Side-chain edits in a minibinder against a Pseudomonas aeruginosa AMP-binding protein

A tyrosine at the start of a helix marks one side of the site on the target, an AMP-binding protein from Pseudomonas aeruginosa. The site continues across a leucine-rich helix to a short strand, and the 71-residue binder meets it with five strands of its own.

Target sequence: AAGVHGEIELSYRELNRRANVLAHRLRAEGVGPDVPVGIAMQRSPELVVALLAALKAGGAYVPMDPSYPAERLAFLAEDSGIGLLLTQTFLQDELPFNAQLTNLCLDDPSLF

Starting binder sequence: QSKKSKESTFIEYRKEGGKLRPYRVVLTLEEEGNKLTLTAYEEEDPSKPFFEITLIKKPDDKLRITFNDIN

This is the structural model for those sequences.
Amino acid sequence: AAGVHGEIELSYRELNRRANVLAHRLRAEGVGPDVPVGIAMQRSPELVVALLAALKAGGAYVPMDPSYPAERLAFLAEDSGIGLLLTQTFLQDELPFNAQLTNLCLDDPSLF
Amino acid sequence: QSKKSKESTFIEYRKEGGKLRPYRVVLTLEEEGNKLTLTAYEEEDPSKPFFEITLIKKPDDKLRITFNDIN
């Protein structure tokens, strides 16, 4: 089956604005082709913002599905060498590596 | 109407033979009219996308977002 049920009220203009803000932040943090950013998010408008921001910044990213076992998530973070994680506030306490990475929670409106 | 596209490469880890292996994946964004499509495919096999996100701009400027898994 296709699609996530639950249409979103966010306009494309606002989604794009948020992606631009995040893209500038990613570049300021050093994200680029050789310095990936981690993305650990549930399917949501925030995930779209993260993906668009990575595209706009010209950076690589490492998808880290929150449903993966903690050991797998820890391996992904270590092997990929990320220092920055894009995630969601409600996931921070569930992820095994939040204390060692700089986290940006895209569901926090103050980030934009 | 012309398509507008951007690409980025990311690293996907997959379990093959009991072992996690990194693969290079391309994420593309294509815009056509009121539809934007984010598509991910392996760099070595562009004919087989494995996920797609579709954004439809509705008349009221809101978005409909659909997440599709492609096996």

All structures are modelled, and every effect comes from comparing predicted interfaces, not from measurement. Each step applies edits to the reference, the best design so far. Edits are always in the binder, and target residues are labelled as such.

Step 1 is I11T/D69M. Binder I11 shares a backbone hydrogen bond with target Y61, and binder D69 forms a salt bridge with target R43. Predicted affinity is lower, and the reference stays. T11 only grazes target V62, and M69 finds no stable partner. Losing either the strand pairing or the charge pair could be responsible.

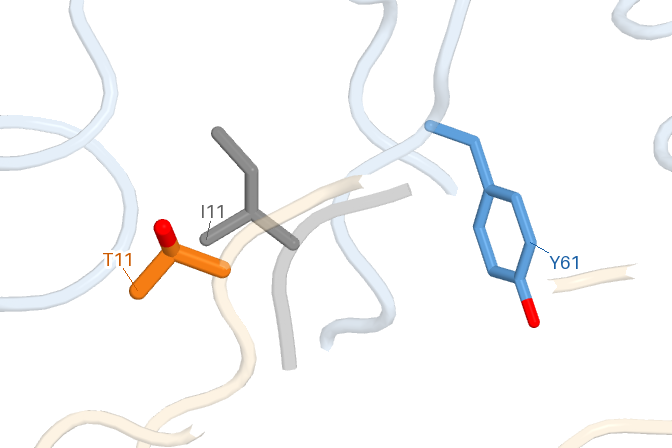
I11T beside target Y61, with the old side chain in gray, the new one in orange and target residues in blue. Here and below, any dashes link polar atoms that lie close in one sampled model; the discussion ignores those that don't recur across predictions.

Step 2 is K57I/N68T/N71Q. Binder K57 lies against target Y12, N68 brushes target A2 and G3, and N71 has no lasting contact. The variant is expected to be a stronger binder and becomes the reference. I57 still meets target Y12, T68 and Q71 make no stable contacts, and binder F51 now reaches target R43. Isoleucine may suit the aromatic ring better than lysine, although no edit is isolated.

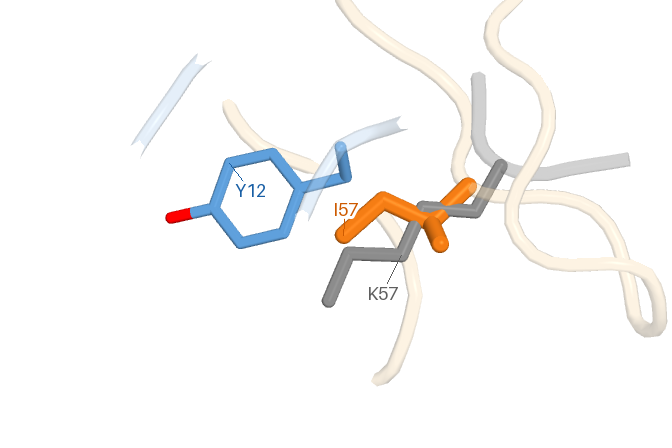
K57I beside target Y12.

Step 3, F51L, replaces the ring resting on target R43. Predicted affinity falls, and the edit is dropped. L51 has no consistent contact, perhaps because leucine lacks the reach and flat face that let phenylalanine lie along an arginine.

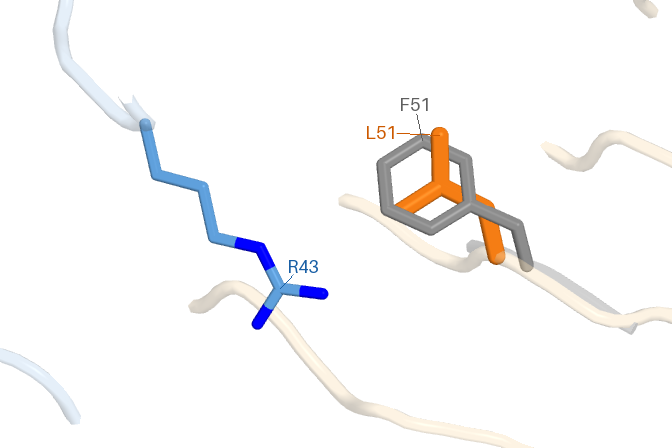
F51L beside target R43.

Step 4, F10V, changes a residue that sits against target Y61 and P63. Predicted affinity is higher, so this is the new reference. V10 keeps both partners, and binder I11 gains target P36. Valine favors strand geometry, and its smaller size may let the first strand settle closer.

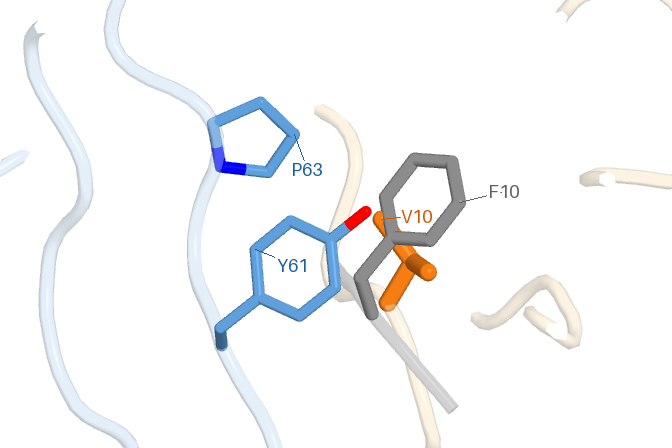
F10V with target Y61 and P63.

Step 5 is P46K/F51M/L63V. In the current reference, neither binder P46, in a loop, nor F51 holds a steady contact, while L63 touches target S11, Y12 and L15. Predicted affinity is about the same, and the reference stands. K46 and M51 stay unengaged. V63 contacts target I8 and Y12 and makes a backbone hydrogen bond with the former, apparently an even exchange.

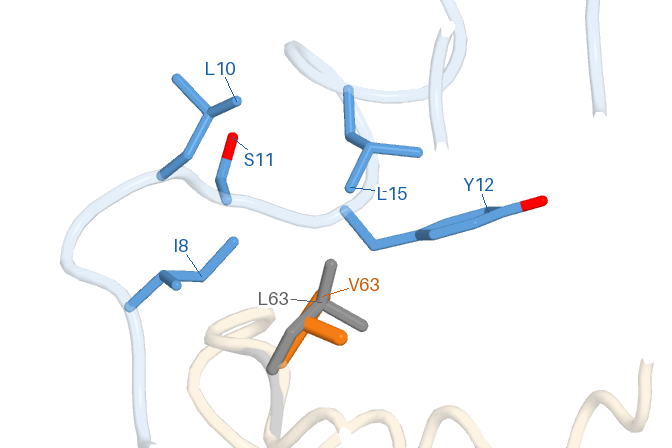
L63V with target I8, L10, S11, Y12 and L15.

Step 6 is Y13F/L63I. Binder Y13 nestles among target V62, F75, L76, D79 and S80, hydrogen bonding to D79 and the S80 backbone; binder L63 meets target S11, Y12 and L15. The result is expected to be a much weaker binder and is discarded. F13 retains only target F75 and L76, I63 touches target I8 and Y12, and binder L20 leaves target R72. The missing hydroxyl is the likeliest cause, though position 63 changes too.

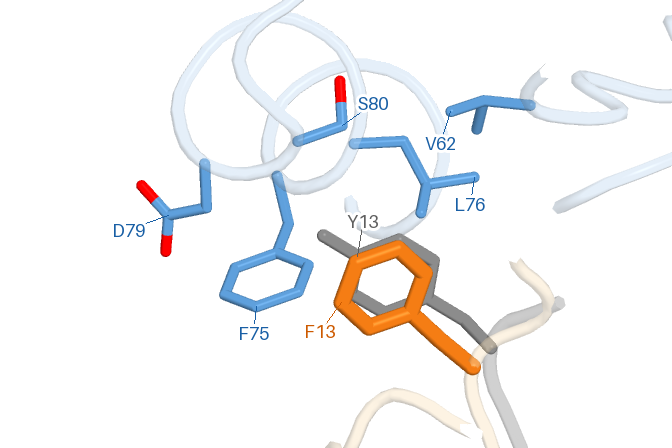
Y13F with target V62, F75, L76, D79 and S80.

Step 7 is Y13L/L27E/I57V. Binder Y13 makes the contacts just described, L27 covers target L51, L55 and Y61, and I57 meets target Y12. Predicted affinity is far lower, leaving the reference in place. L13 reaches only target V62, E27 hydrogen bonds to target Y61 but abandons both leucines, and V57 keeps its partner. The first strand loses hydrogen bonds to target G59 and Y61, while the fifth gains some near the target's N-terminus. Removing the tyrosine and putting a charge by the leucines probably both hurt.

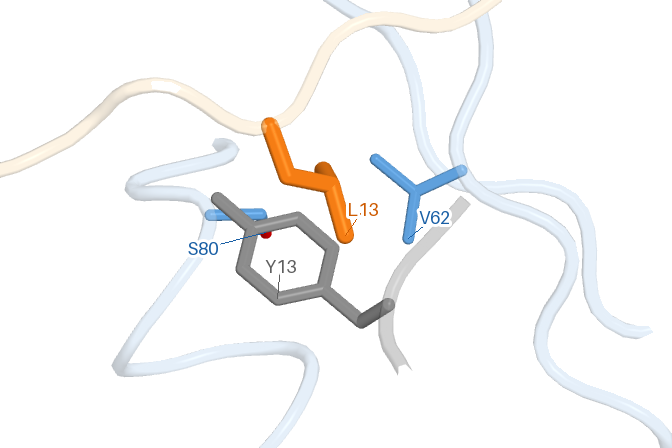
Y13L with target V62 and S80, the old binder overlaid on the new pose.

Step 8 is F67Y/I70M. Binder F67 rests on target R43 and S44, and I70 has no stable partner. Predicted affinity is essentially unchanged, and neither edit is kept. Y67 adds a hydrogen bond to the target S44 backbone, while M70 stays free. The new bond may merely replace one to water.

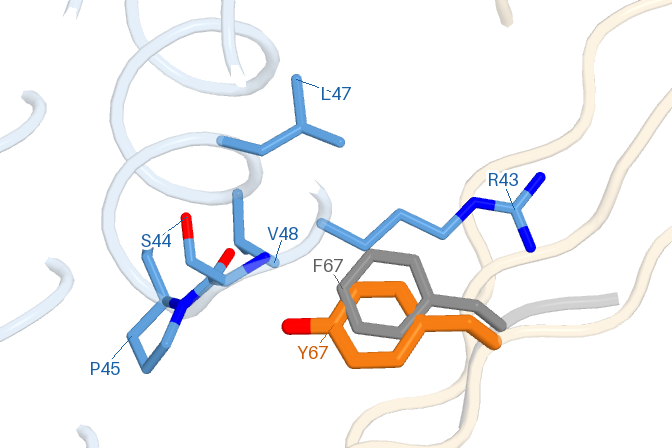
F67Y with target R43, S44, P45, L47 and V48.

Step 9, S8E, alters a serine that touches target L55 and hydrogen bonds to the target G59 backbone. Predicted affinity drops sharply, and the serine stays. E8 still touches target L55 but loses the hydrogen bond. A carboxylate is probably costly to shield from water in this largely nonpolar corner.

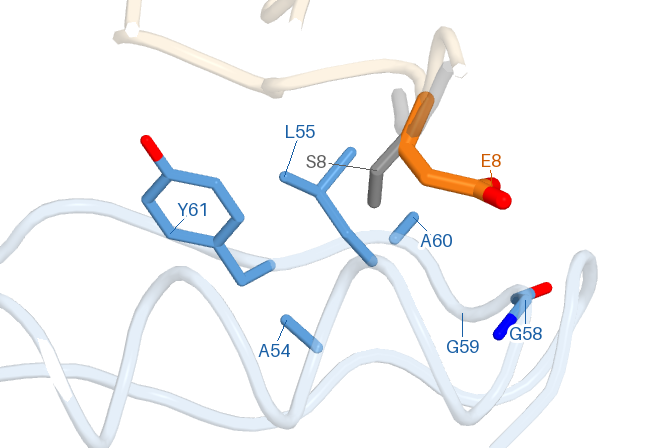
S8E with target A54, L55, G58, G59, A60 and Y61.

Step 10 is K6L/L55A/I57E. Binder K6 contacts target L55, binder L55 contacts target V48, and I57 lies on target Y12. The variant is expected to bind about as well as the reference, which is retained. L6 keeps its partner and A55 loses contact. E57 still rests on target Y12 and hydrogen bonds to its backbone, and binder E31 also bonds to that tyrosine, while binder D61 loses its bonds to target Y12 and R13. Gains and losses seem to cancel.

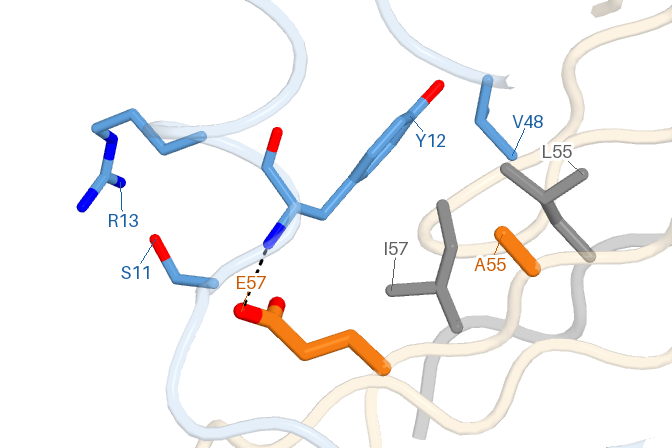
I57E and L55A with target S11, Y12, R13 and V48.

Step 11 is E7D/I57F. Binder E7 just brushes target L55, and I57 leans on target Y12. This design is expected to be a weaker binder and is set aside. Both new residues keep those contacts, but binder L63 loses target S11 and L15. The bulky ring may crowd the neighboring strand, although E7D could contribute.

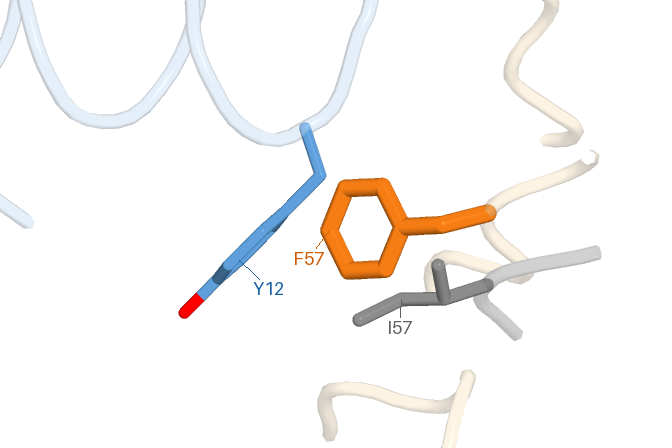
I57F beside target Y12.

Step 12 is L55M/L63V/I70L. Binder L55 meets target V48, L63 meets target S11, Y12 and L15, and I70 is unengaged. Predicted affinity holds level, so the reference does not change. M55 keeps target V48, which binder F67 now also reaches; V63 only skims target I8, L10 and L15, and L70 stays free. These nonpolar swaps appear to be tolerated.

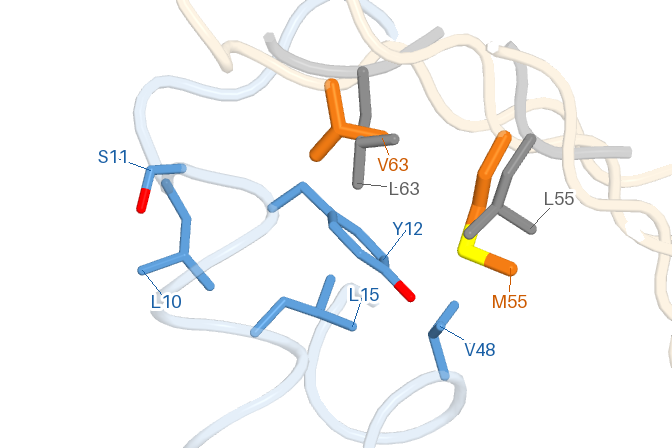
L63V and L55M with target L10, S11, Y12, L15 and V48.

Step 13 is S8I/L63V. Binder S8 touches target L55 and bonds to the target G59 backbone, and L63 lies on target S11, Y12 and L15. Predicted affinity is higher, and both edits enter the reference. Binder I8 gives up the hydrogen bond but fits against target A54, L55, G58, G59 and Y61, while V63 makes only glancing contacts. Binder L29 and L38 gain target L55, though binder K15 nears the like-charged target R72. Since L63V appears in two earlier neutral steps, filling the nonpolar corner is the more plausible cause, without being isolated.

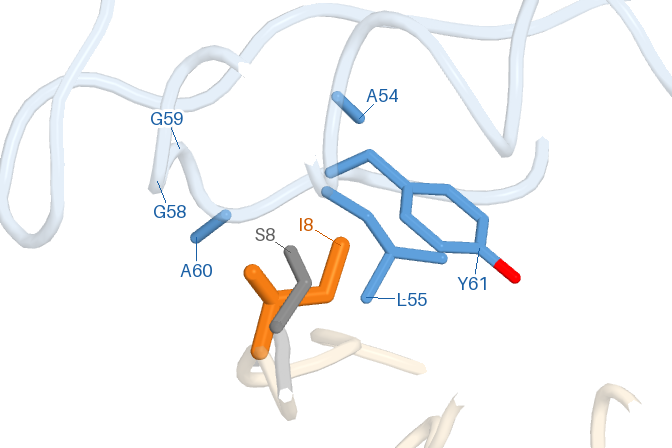
S8I with target A54, L55, G58, G59, A60 and Y61.

Step 14 is T9K/L55M/K62I. Binder T9 pairs through its backbone with target Y61, binder L55 touches target Y12 and V48, and K62 grazes target E9, L10 and S11. Predicted affinity is comparable, and the edits are not adopted. K9 keeps the pairing and adds target A60, M55 contacts target V48 and L52, and I62 meets target E9. Lost contacts from binder L38 and I65 may offset these additions.

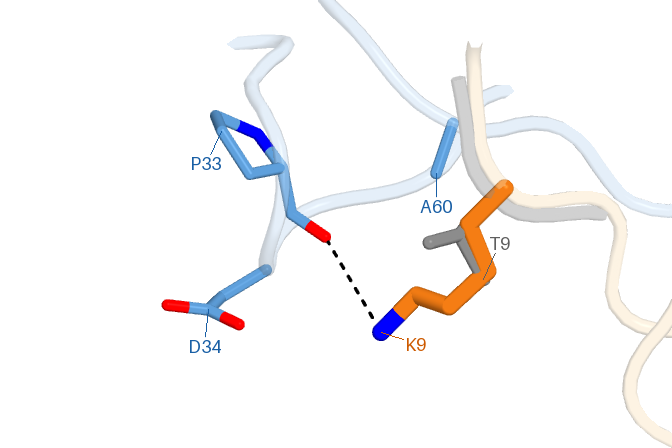
T9K with target P33, D34 and A60.

Step 15, L20K, changes a leucine lying on target R72 and F75. Predicted affinity is lower, so the leucine remains. K20 keeps both partners but puts a positive charge beside the arginine, and binder Y13 loses its packing against target V62 and S80. Repulsion and a less well seated tyrosine probably outweigh a new salt bridge between binder K62 and target E9.

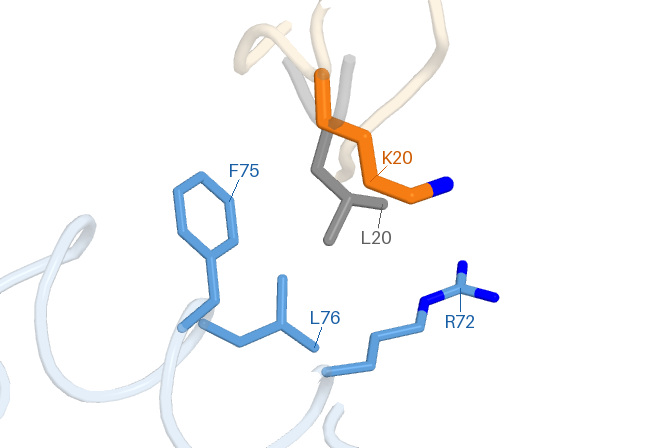
L20K with target R72, F75 and L76.

Step 16 is T9K/D61G. Binder T9 pairs with target Y61, while D61 hydrogen bonds to target S11, Y12 and R13 and forms a salt bridge with R13. Predicted affinity shows no clear change, and the reference is kept. K9 again adds target A60, and G61 retains only the backbone bond to target Y12. New backbone bonds from binder V63 and I65 to target I8 and G6 may compensate.

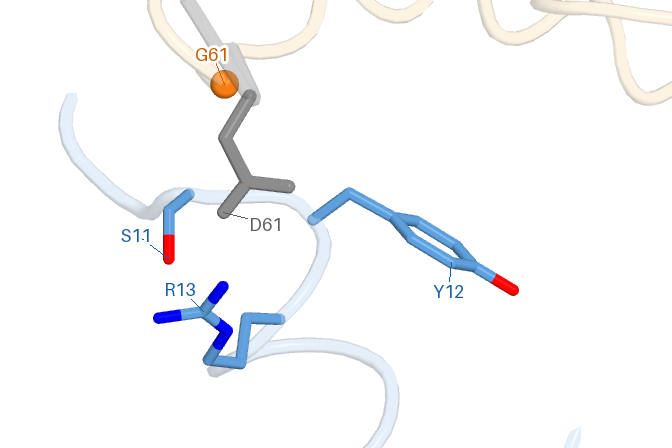
D61G with target S11, Y12 and R13.

Step 17 is E12M/L29K. Binder E12 lightly touches target P63, and L29 sits on target L52 and L55. The variant is expected to be a far weaker binder and is rejected. The pose shifts: M12 meets target R43, K29 scarcely reaches target L55, and binder I8 loses target A54, G58 and Y61. New salt bridges to target E9 do not make up for this. A charge facing the leucine-rich helix is the likelier culprit, though the edits are not separated.

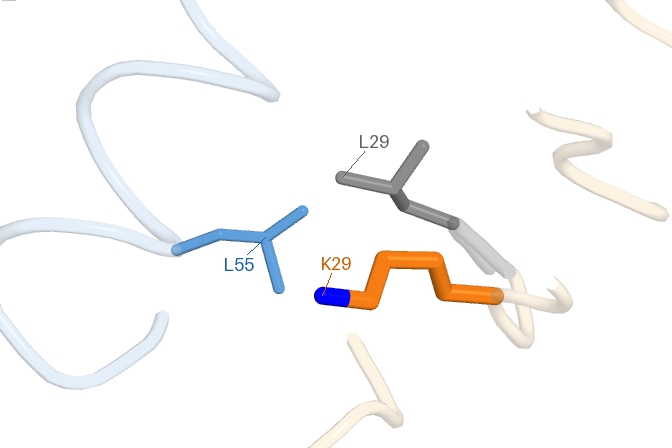
L29K beside target L55, the old binder overlaid on the new pose.

Step 18 is K6S/T9K/K62I. Binder K6 contacts target L55, T9 pairs with target Y61, and K62 brushes target E9, L10 and S11. Predicted affinity is similar, and the reference holds. S6 makes only faint contact, K9 adds target A60, and I62 meets target E9, while binder L38 and I65 lose contacts. Again the changes appear to balance.

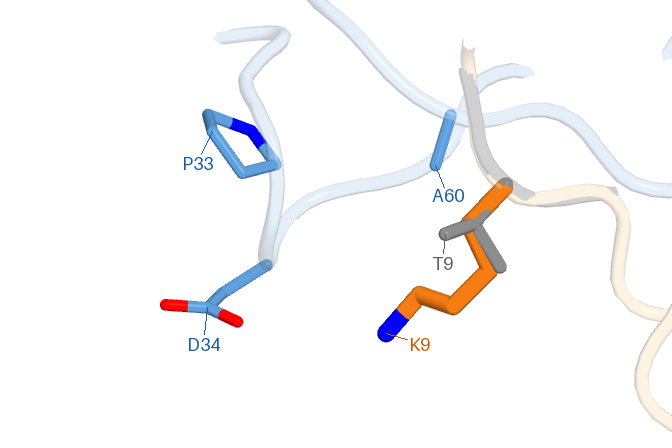
T9K with target P33, D34 and A60.

The best design overall is that of step 13, carrying S8I/F10V/K57I/L63V/N68T/N71Q. Its interface is modelled with confidence, and its predicted affinity is far higher than that of the start.

Final binder sequence: QSKKSKEITVIEYRKEGGKLRPYRVVLTLEEEGNKLTLTAYEEEDPSKPFFEITLIIKPDDKVRITFTDIQ

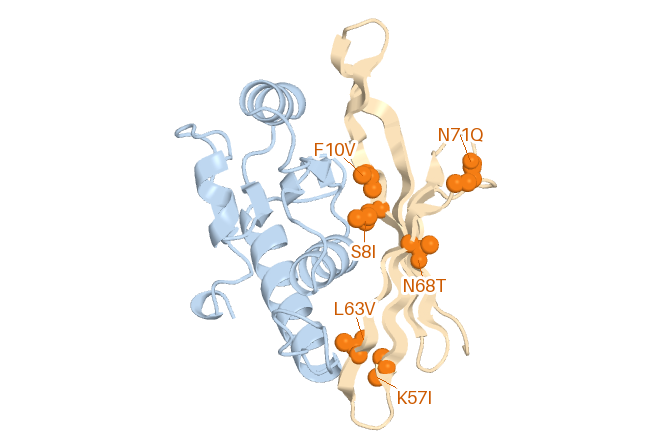
The final complex, with the target in pale blue, the binder in pale orange and side chains that differ from the start as orange spheres.

The predictions favor a binder whose first strand pairs with target Y61 through positions 9 and 11, with isoleucine at 8 in the corner by target L55 and G59, and valine rather than phenylalanine at 10. They favor tyrosine at 13, its ring on target F75 and L76 and its hydroxyl available to target D79 and S80, supported by leucine at 20. Binder leucines 27, 29 and 38 cover the target's leucine-rich helix. Isoleucine at 57 suits target Y12, although a variant with glutamate there holds level, and binder F51 and D69 appear useful beside target R43.

The predictions disfavor glutamate at binder position 8, lysine at 20, and designs that put charges at 27 or 29, replace Y13 or place phenylalanine at 57. Positions 6, 9, 55, 61, 62 and 70 look more permissive in the combinations tried, and an extra hydrogen bond does not by itself ensure higher predicted affinity.